The surface this nanobody covered on its target, a (p)ppGpp hydrolase from Orientia, was mostly helical: a hydrophobic patch bordered by charged and polar side chains. Every statement about binding here rests on a prediction of the interface, with structures and outcomes alike computed rather than measured.

The target sequence, possibly one domain of the protein: MIDFYSESLINKLFRTNIRFNTKIDLDKAEKAILYAKKYHGQQKRDTGELYYTHPLEVAHMVSDYSFETDTIITAILHDTLEDTKLTKERIRYEFGGNIAEQVSDLTRVRDNKKISAMEMIQILRSQNKTELLLIKLL

The starting nanobody: EVQLVESGGGVVQPGGSLRLSCAASGFTLSSYLMAWYRQAAGIERELIASIFKRGVTYYVDSVKGRFTISRDNSENTMYLQMNSLRAEDTGLYYCARGNAIYVEAEYWGQGTLVTVSS

The two are predicted to dock like this:
């Protein structure tokens, strides 16, 4: 049985393609959802839900503002480098270099040192990475 | 050669049920977005349900809760379980192979007729 969050996101992306004649890659989105579920595993949000529901909700919201496959996939995977055993090299292999770099740009860990959320926001603003800034603020 | 063969259509009273089958050959059904369309007299074919490569399903509002799309990968066959049938469900039902980006089907079956009447 496909869970509610996975179904809701994929259905929304499919409706988006229908309504706006966009080219969002739904196979890639399904694959990213599987990876987020697998690697977050039994991690929990502070409110008690399984953690993977957070990036799916973020991707759902991001899809109101971006129809770019890579941005949507990046939203789905955005916490996996920071919070799971999934590696940048594995993301690059499975999803491509652009998504791997975007997810990396969103992690608060650089050279094994944590940076603050405010520092990351300032970096993304200075680099004019508006779509990644949106993902970070959600 | 890609072939899609629908079966299971027939005449049923309002409130009844039917199960449609779509036997696929020439390709692996689970490798593609698969869909059911229907065509009532004088109307263009309309998408009613889809099943995605990894198993997510989609339904248009008019059939959601009444129809269930499914597949059996070992039989390379897709199904549409239609419950609580209404007169407006009358039409020619097609299975179709699409792709994950576009809603338009690339290949169609010949269709199976469903008639809902008293």
């Amino acid at each position: 049985m496909i869970d509610f969050y996975s179904e809701s996101l994929i259905n929304k992306l499919f409706r988006t393609n229908i309504r706006f004649n966009t080219k969002i890659d739904l196979d890639k989105a399904e694959k990213a959802i599987l990876y987020a579920k697998k690697y977050h595993g039994q991690q929990k949000r502070d409110t008690g839900e399984l953690y993977y529901t957070h990036p799916l909700e973020v991707a759902h919201m991001v899809s109101d503002y971006s129809f770019e496959t890579d941005t949507i996939i990046t939203a789905i995977l955005h916490d996996t480098l920071e919070d799971t055993k999934l590696t940048k090299e594995r993301i690059r292999y499975e999803f491509g270099g652009n998504i791997a770099e975007q997810v990396s740009d969103l992690t608060r860990v650089r050279d094994n040192k944590k940076i603050s959320a405010m520092e990351m926001i300032q970096i993304l603003r200075s680099q004019n990475k508006t779509e990644l800034l949106l993902i970070k603020l959600l | 050669e890609v072939q899609l063969v629908e079966s299971g259509g027939g005449v049923v009273q309002p409130g009844g049920s039917l199960r449609l089958s779509c036997a696929a050959s020439g390709f692996t059904l689970s490798s593609y977005l698969m869909a059911w369309y229907r065509q009532a007299a004088g109307i263009e074919r309309e998408l009613i349900a889809s099943i995605f490569k990894r198993g997510v399903t989609y339904y248009v509002d008019s059939v959601k809760g009444r129809f269930t799309i499914s597949r059996d990968n070992s039989e390379n066959t897709m199904y549409l379980q239609m419950n609580s049938l209404r007169a407006e469900d009358t039409g020619l039902y097609y299975c179709a192979r699409g792709n994950a980006i576009y809603v338009e089907a690339e290949y169609w079956g010949q269709g199976t007729l469903v008639t809902v009447s008293s």

Each variant carried two edits to the template, meaning the best nanobody so far.

## Variant 1: positions 54 and 102

The edits were arginine 54 to lysine in the CDR2 loop and tyrosine 102 to leucine in CDR3. Arg54 had rested against the target's Glu30, Lys31 and Leu34, while Tyr102 hydrogen-bonded to its Lys23. Computed binding went down sharply. No reliable pose emerged to show which edit was responsible.

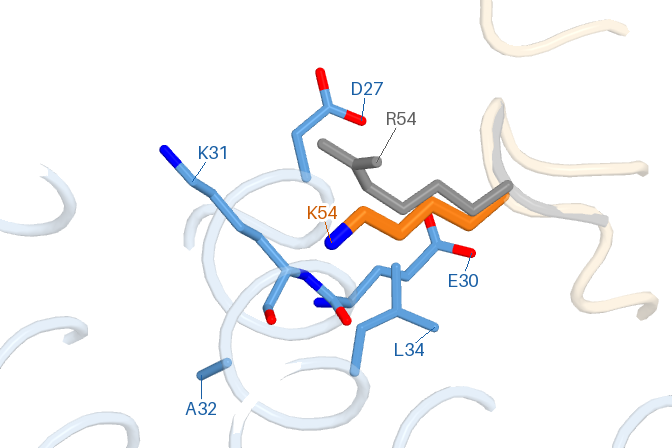
Arginine 54 to lysine, overlaid on the template's pose near target Glu30, Lys31 and Leu34, with the old side chain gray, the new orange and target residues blue. Dashes in these pictures mark polar contacts in a single prediction; the text follows the consensus of the predictions, so the two can differ.

## Variant 2: positions 54 and 56

Arginine 54 to glycine removed the side chain beside target Glu30, while valine 56 to leucine lengthened one touching target Ile2 and Ile10. This variant was predicted to bind far more tightly and became the template.

Leu56 lay against target Ser6, Glu7, Ile10 and Glu30. Binder residues 53 through 56 all gained backbone hydrogen bonds to Glu30, and Thr57 gained one to Glu7. Glycine's flexibility may have let the loop curl around the Glu30 carboxylate while leucine improved packing, though neither edit was tested alone.

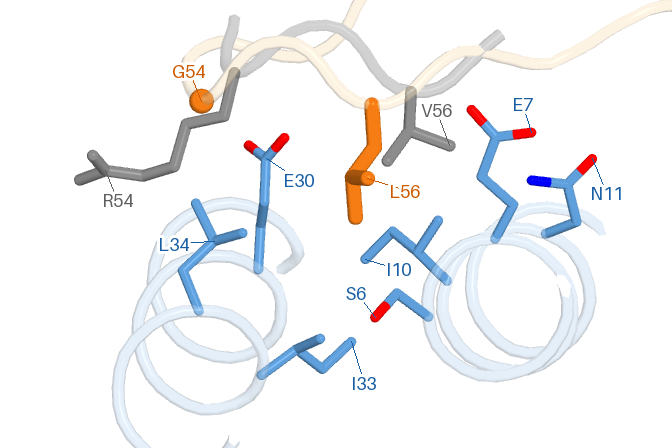
Arginine 54 to glycine and valine 56 to leucine, with target Glu7, Ile10 and Glu30.

## Variant 3: positions 33 and 50

Leucine 33 to threonine, in CDR1, and serine 50 to alanine changed two binder residues touching target Phe14. The pair was predicted to be roughly neutral and was not kept. Thr33 only grazed target Asp27 and Ala50 had no lasting contact, suggesting that the original contacts contributed little.

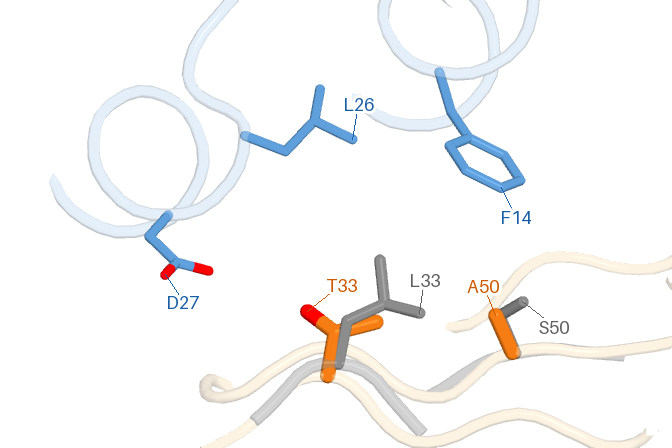
Leucine 33 to threonine and serine 50 to alanine, near target Phe14 and Asp27.

## Variant 4: positions 57 and 101

Threonine 57 to tyrosine came with isoleucine 101 to glutamine. Thr57 had hydrogen-bonded to target Glu7 and Asn11; Ile101 touched target Lys23 and made a backbone hydrogen bond to Asn17. Computed binding went up, and both edits entered the template.

Gln101 kept isoleucine's contacts and Tyr102 met target Phe14, but positions 56 and 57 lost touch with Glu7. The contacts did not readily explain the gain, though glutamine may suit this polar edge better.

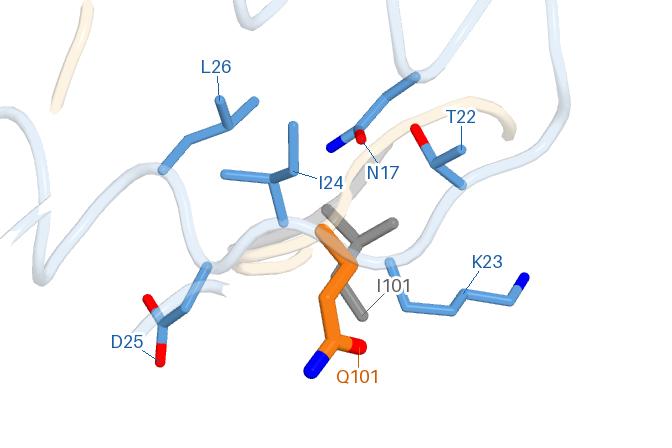
Isoleucine 101 to glutamine, beside target Asn17, Lys23 and Asp25.

## Variant 5: positions 57 and 102

Tyrosine 57 to threonine reversed an earlier edit, alongside tyrosine 102 to threonine. Tyr57 had a backbone hydrogen bond to target Asn11, and Tyr102 leaned on target Phe14. The edits were predicted to strengthen binding and were carried forward.

Thr57 recovered its backbone and side-chain bonds to target Glu7, and Thr102 settled against target Lys23. Binder Lys53, Leu56 and Gln101 picked up Asp27, Glu7 and Asp25 respectively, while Ser50 left Phe14. The smaller side chains perhaps let both loops sit closer.

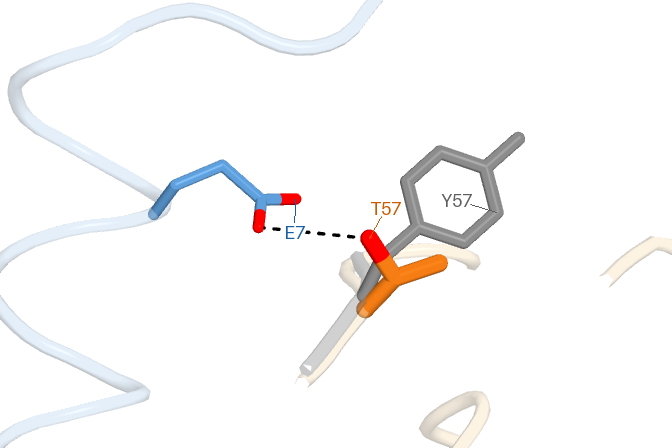
Tyrosine 57 to threonine, beside target Glu7.

## Variant 6: positions 53 and 100

Lysine 53 to valine and alanine 100 to threonine altered two neighbors of target Asp27, whose backbones bonded to target Glu30 and Leu26 respectively. The variant was predicted to bind much more weakly.

Val53 kept the Glu30 bond but lost Asp27. Thr100 still touched Asp27, yet CDR3's backbone bonds to Leu26 and Asn17 disappeared. Removing a positive charge beside an aspartate, crowding CDR3, or both could explain the drop.

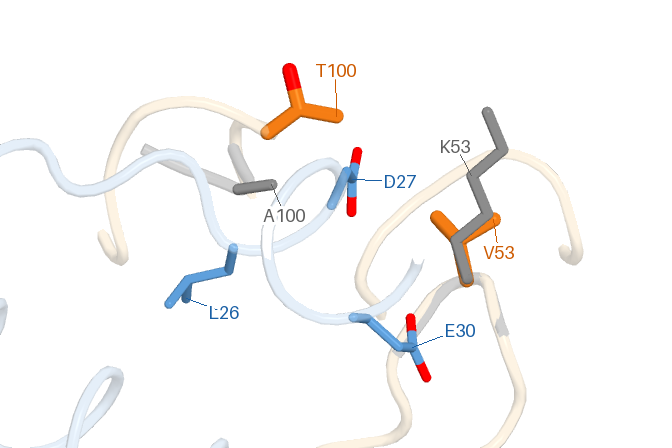
Lysine 53 to valine and alanine 100 to threonine, with target Leu26, Asp27 and Glu30.

## Variant 7: positions 52 and 100

Phenylalanine 52 to tyrosine was paired with alanine 100 to asparagine. Phe52 had nestled among target Ile10, Phe14, Leu26 and Glu30, with Ala100 against Leu26 and Asp27. The pair was predicted to be strongly deleterious. The binder's placement became uncertain, possibly because added polar groups fitted poorly in close quarters.

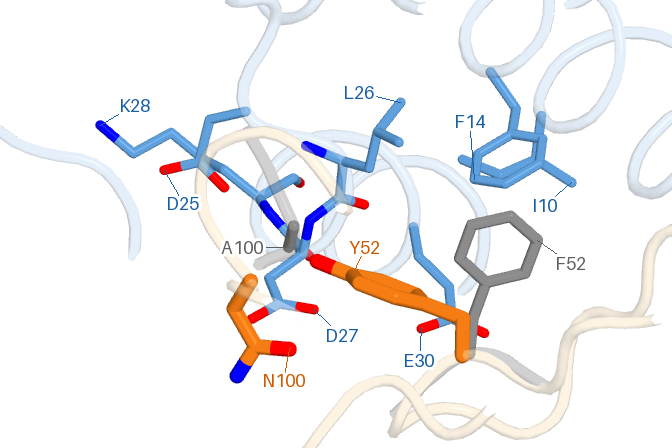
Phenylalanine 52 to tyrosine and alanine 100 to asparagine, overlaid on the template's pose near target Phe14, Leu26 and Asp27.

## Variant 8: positions 52 and 100 again

Phenylalanine 52 to tyrosine, on the hydrophobic patch, now accompanied alanine 100 to valine, beside target Asp27. Computed binding again went far down, with no dependable pose. The shared tyrosine hydroxyl was one suspect, but both variants also enlarged position 100.

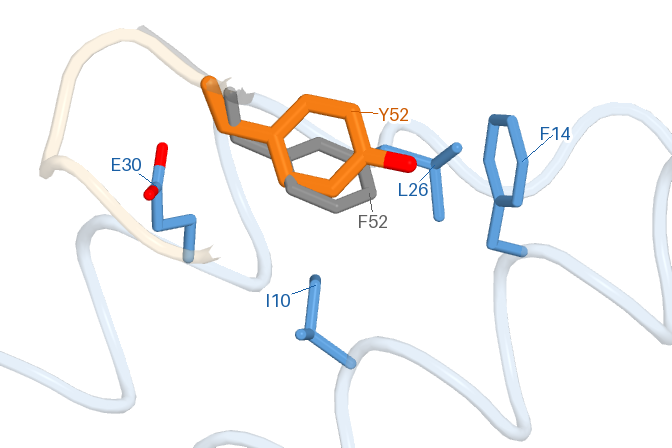
Phenylalanine 52 to tyrosine, overlaid on the template's pose among target Ile10, Phe14, Leu26 and Glu30.

## Variant 9: positions 57 and 103

Threonine 57 to valine removed a hydroxyl bonded to target Glu7, and valine 103 to leucine enlarged a residue touching target Phe14, Asn17 and Ile18. This was predicted to weaken binding greatly.

Val57 retained only its backbone bond to target Asn11. Leu103 kept the same neighbors, but binder Leu56, Gln101 and Thr102 lost their respective links to Glu7, Asn17 and Lys23. The hydroxyl may have mattered, or leucine may have displaced CDR3.

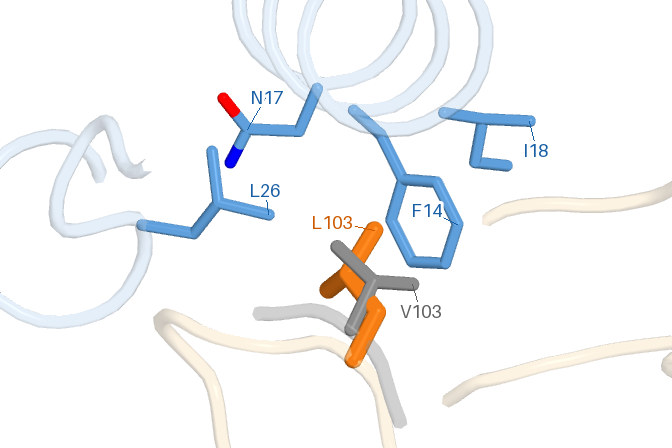
Valine 103 to leucine, beside target Phe14, Asn17 and Ile18.

## Variant 10: positions 55 and 56

Glycine 55 to arginine and leucine 56 to isoleucine changed two residues whose backbones bonded to target Glu30. Much weaker binding was predicted, and no clear pose formed. Losing glycine's flexibility or branching next to the backbone could each have distorted the turn.

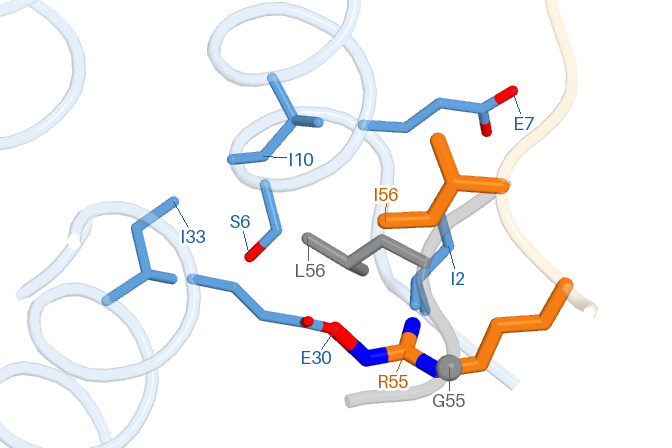
Glycine 55 to arginine and leucine 56 to isoleucine, with target Ile10 and Glu30.

## Variant 11: positions 56 and 58

Leucine 56 to isoleucine returned with tyrosine 58 to tryptophan. Leu56 had touched target Ser6, Glu7, Ile10 and Glu30, while Tyr58 spanned target Asn11, Phe14 and Arg15. Computed binding went down steeply.

Ile56 added target Ile33, and Trp58 hydrogen-bonded to Asn11 but left Arg15. Meanwhile, binder Thr57 lost both backbone bonds and Lys53 left target Asp27. The new shapes may have lifted the CDR2 backbone, at a cost the added contacts could not repay.

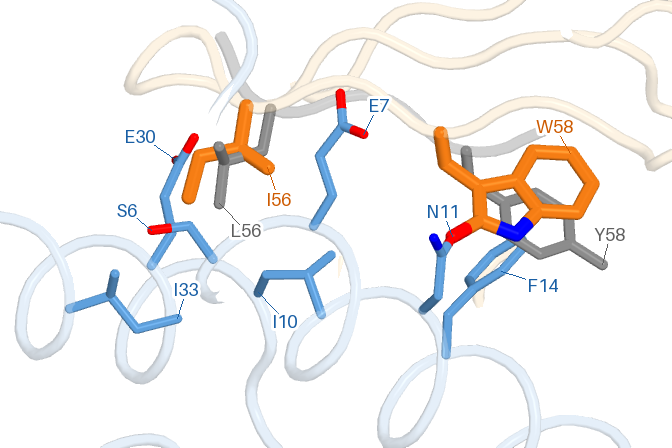
Leucine 56 to isoleucine and tyrosine 58 to tryptophan, near target Asn11, Phe14 and Ile33.

## Variant 12: positions 52 and 58

Phenylalanine 52 to aspartate and tyrosine 58 to methionine replaced two rings touching target Phe14. The edits were predicted to be highly deleterious, leaving no trustworthy pose. Lost aromatic packing, and a negative charge placed among hydrophobic residues near target Glu30, were plausible causes.

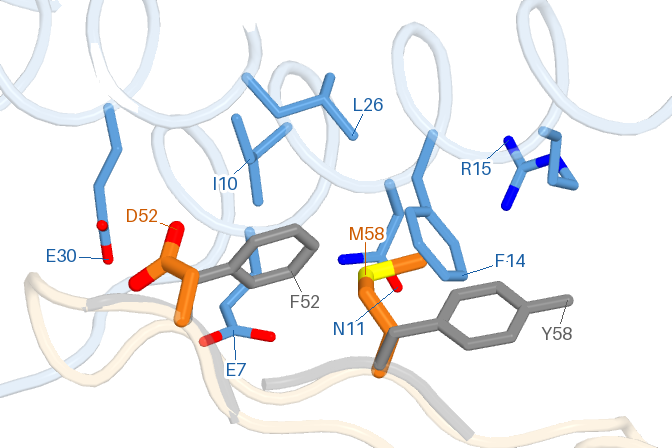
Phenylalanine 52 to aspartate and tyrosine 58 to methionine, overlaid on the template's pose near target Phe14 and Glu30.

## Variant 13: positions 52 and 53

Phenylalanine 52 to histidine changed the ring on the hydrophobic patch, and lysine 53 to tyrosine changed a neighbor of target Asp27. The variant was predicted to bind far more weakly, and its pose was unresolved. Histidine may have been too polar, and tyrosine lacked lysine's complementary charge.

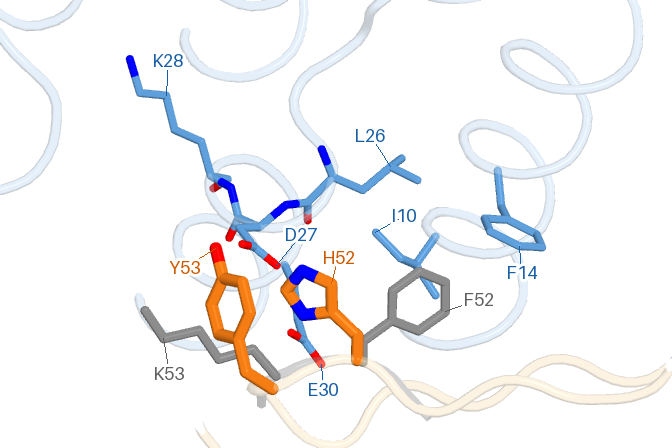
Phenylalanine 52 to histidine and lysine 53 to tyrosine, overlaid on the template's pose near target Phe14 and Asp27.

## Variant 14: positions 52 and 57

Phenylalanine 52 to isoleucine, facing the same patch, joined threonine 57 to proline, beside target Glu7 and Asn11. Computed binding went down markedly, without a settled pose. Isoleucine perhaps filled the ring's space poorly, and proline has no backbone NH to donate a hydrogen bond.

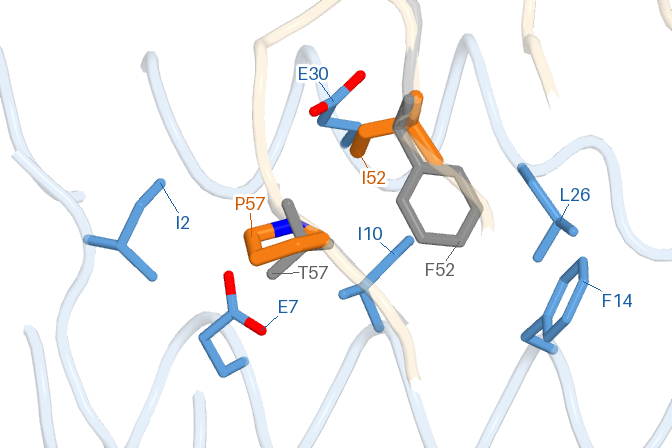
Phenylalanine 52 to isoleucine and threonine 57 to proline, overlaid on the template's pose near target Glu7 and Phe14.

## Variant 15: phenylalanine at 56 and 58

Leucine 56 to phenylalanine put a ring beside target Ile10 and Glu30, while tyrosine 58 to phenylalanine trimmed the residue spanning target Asn11, Phe14 and Arg15. Together they were predicted to weaken binding.

Phe58 kept those neighbors and Phe56 reached target Ile2. However, positions 53 and 56 lost their backbone bonds to Glu30, and Thr57 lost its side-chain bond to target Glu7. Bulk at 56 may have shifted the loop, though the missing hydroxyl could also have contributed.

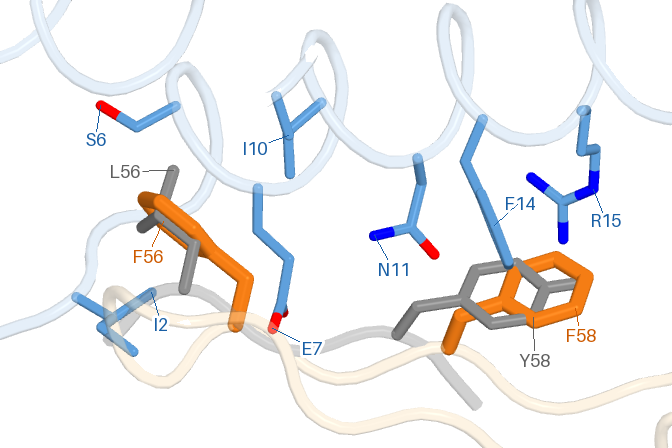
Leucine 56 and tyrosine 58 each to phenylalanine, with target Ile2, Ile10 and Phe14.

## Variant 16: other rings at 56 and 58

Leucine 56 to tyrosine and tyrosine 58 to tryptophan enlarged the residues over target Ile10 and Phe14. A large fall in binding was computed.

Tyr56 reached target Ile2, but Trp58 lacked the Arg15 contact. Binder Phe52 and Lys53 lost touch with target Glu30, and position 56 lost its backbone bond there. Larger side chains again seemed to unseat CDR2.

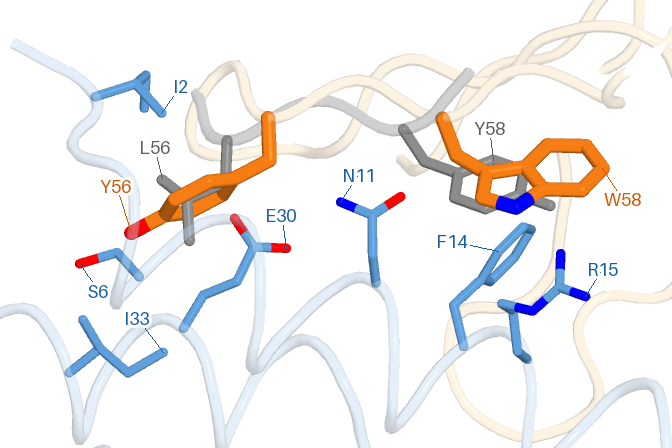
Leucine 56 to tyrosine and tyrosine 58 to tryptophan, near target Ile2, Phe14 and Glu30.

## What the predictions favor

Variant 5 was the best overall, predicted to bind far more tightly than the start. It carried arginine 54 to glycine, valine 56 to leucine, isoleucine 101 to glutamine and tyrosine 102 to threonine.

Its sequence: EVQLVESGGGVVQPGGSLRLSCAASGFTLSSYLMAWYRQAAGIERELIASIFKGGLTYYVDSVKGRFTISRDNSENTMYLQMNSLRAEDTGLYYCARGNAQTVEAEYWGQGTLVTVSS

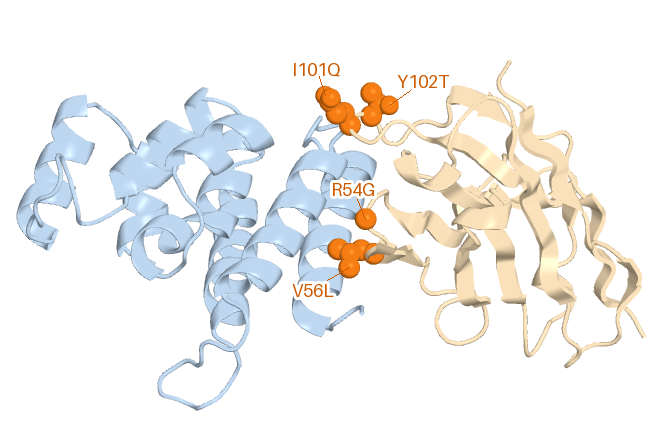
The final complex, with the target pale blue, the binder pale orange and side chains that differ from the start as orange spheres.

Because edits came in pairs, preferences at single positions remain inferences. The predictions favor covering the target's Ile10, Phe14 and Leu26 patch with binder Phe52, flanked by Leu56, Tyr58 and Val103. They also favor a flexible Gly54–Gly55 turn offering backbone hydrogen bonds to target Glu30, a positive Lys53 beside target Asp27, and a Thr57 hydroxyl for target Glu7. In CDR3, they prefer a small Ala100 followed by polar Gln101 and Thr102.

The changes to avoid are replacing Phe52, enlarging positions 58, 100 or 103, and putting a ring or isoleucine at 56. On this surface, extra side-chain contacts were not predicted to make up for lost backbone hydrogen bonds in CDR2 when Leu56 was replaced.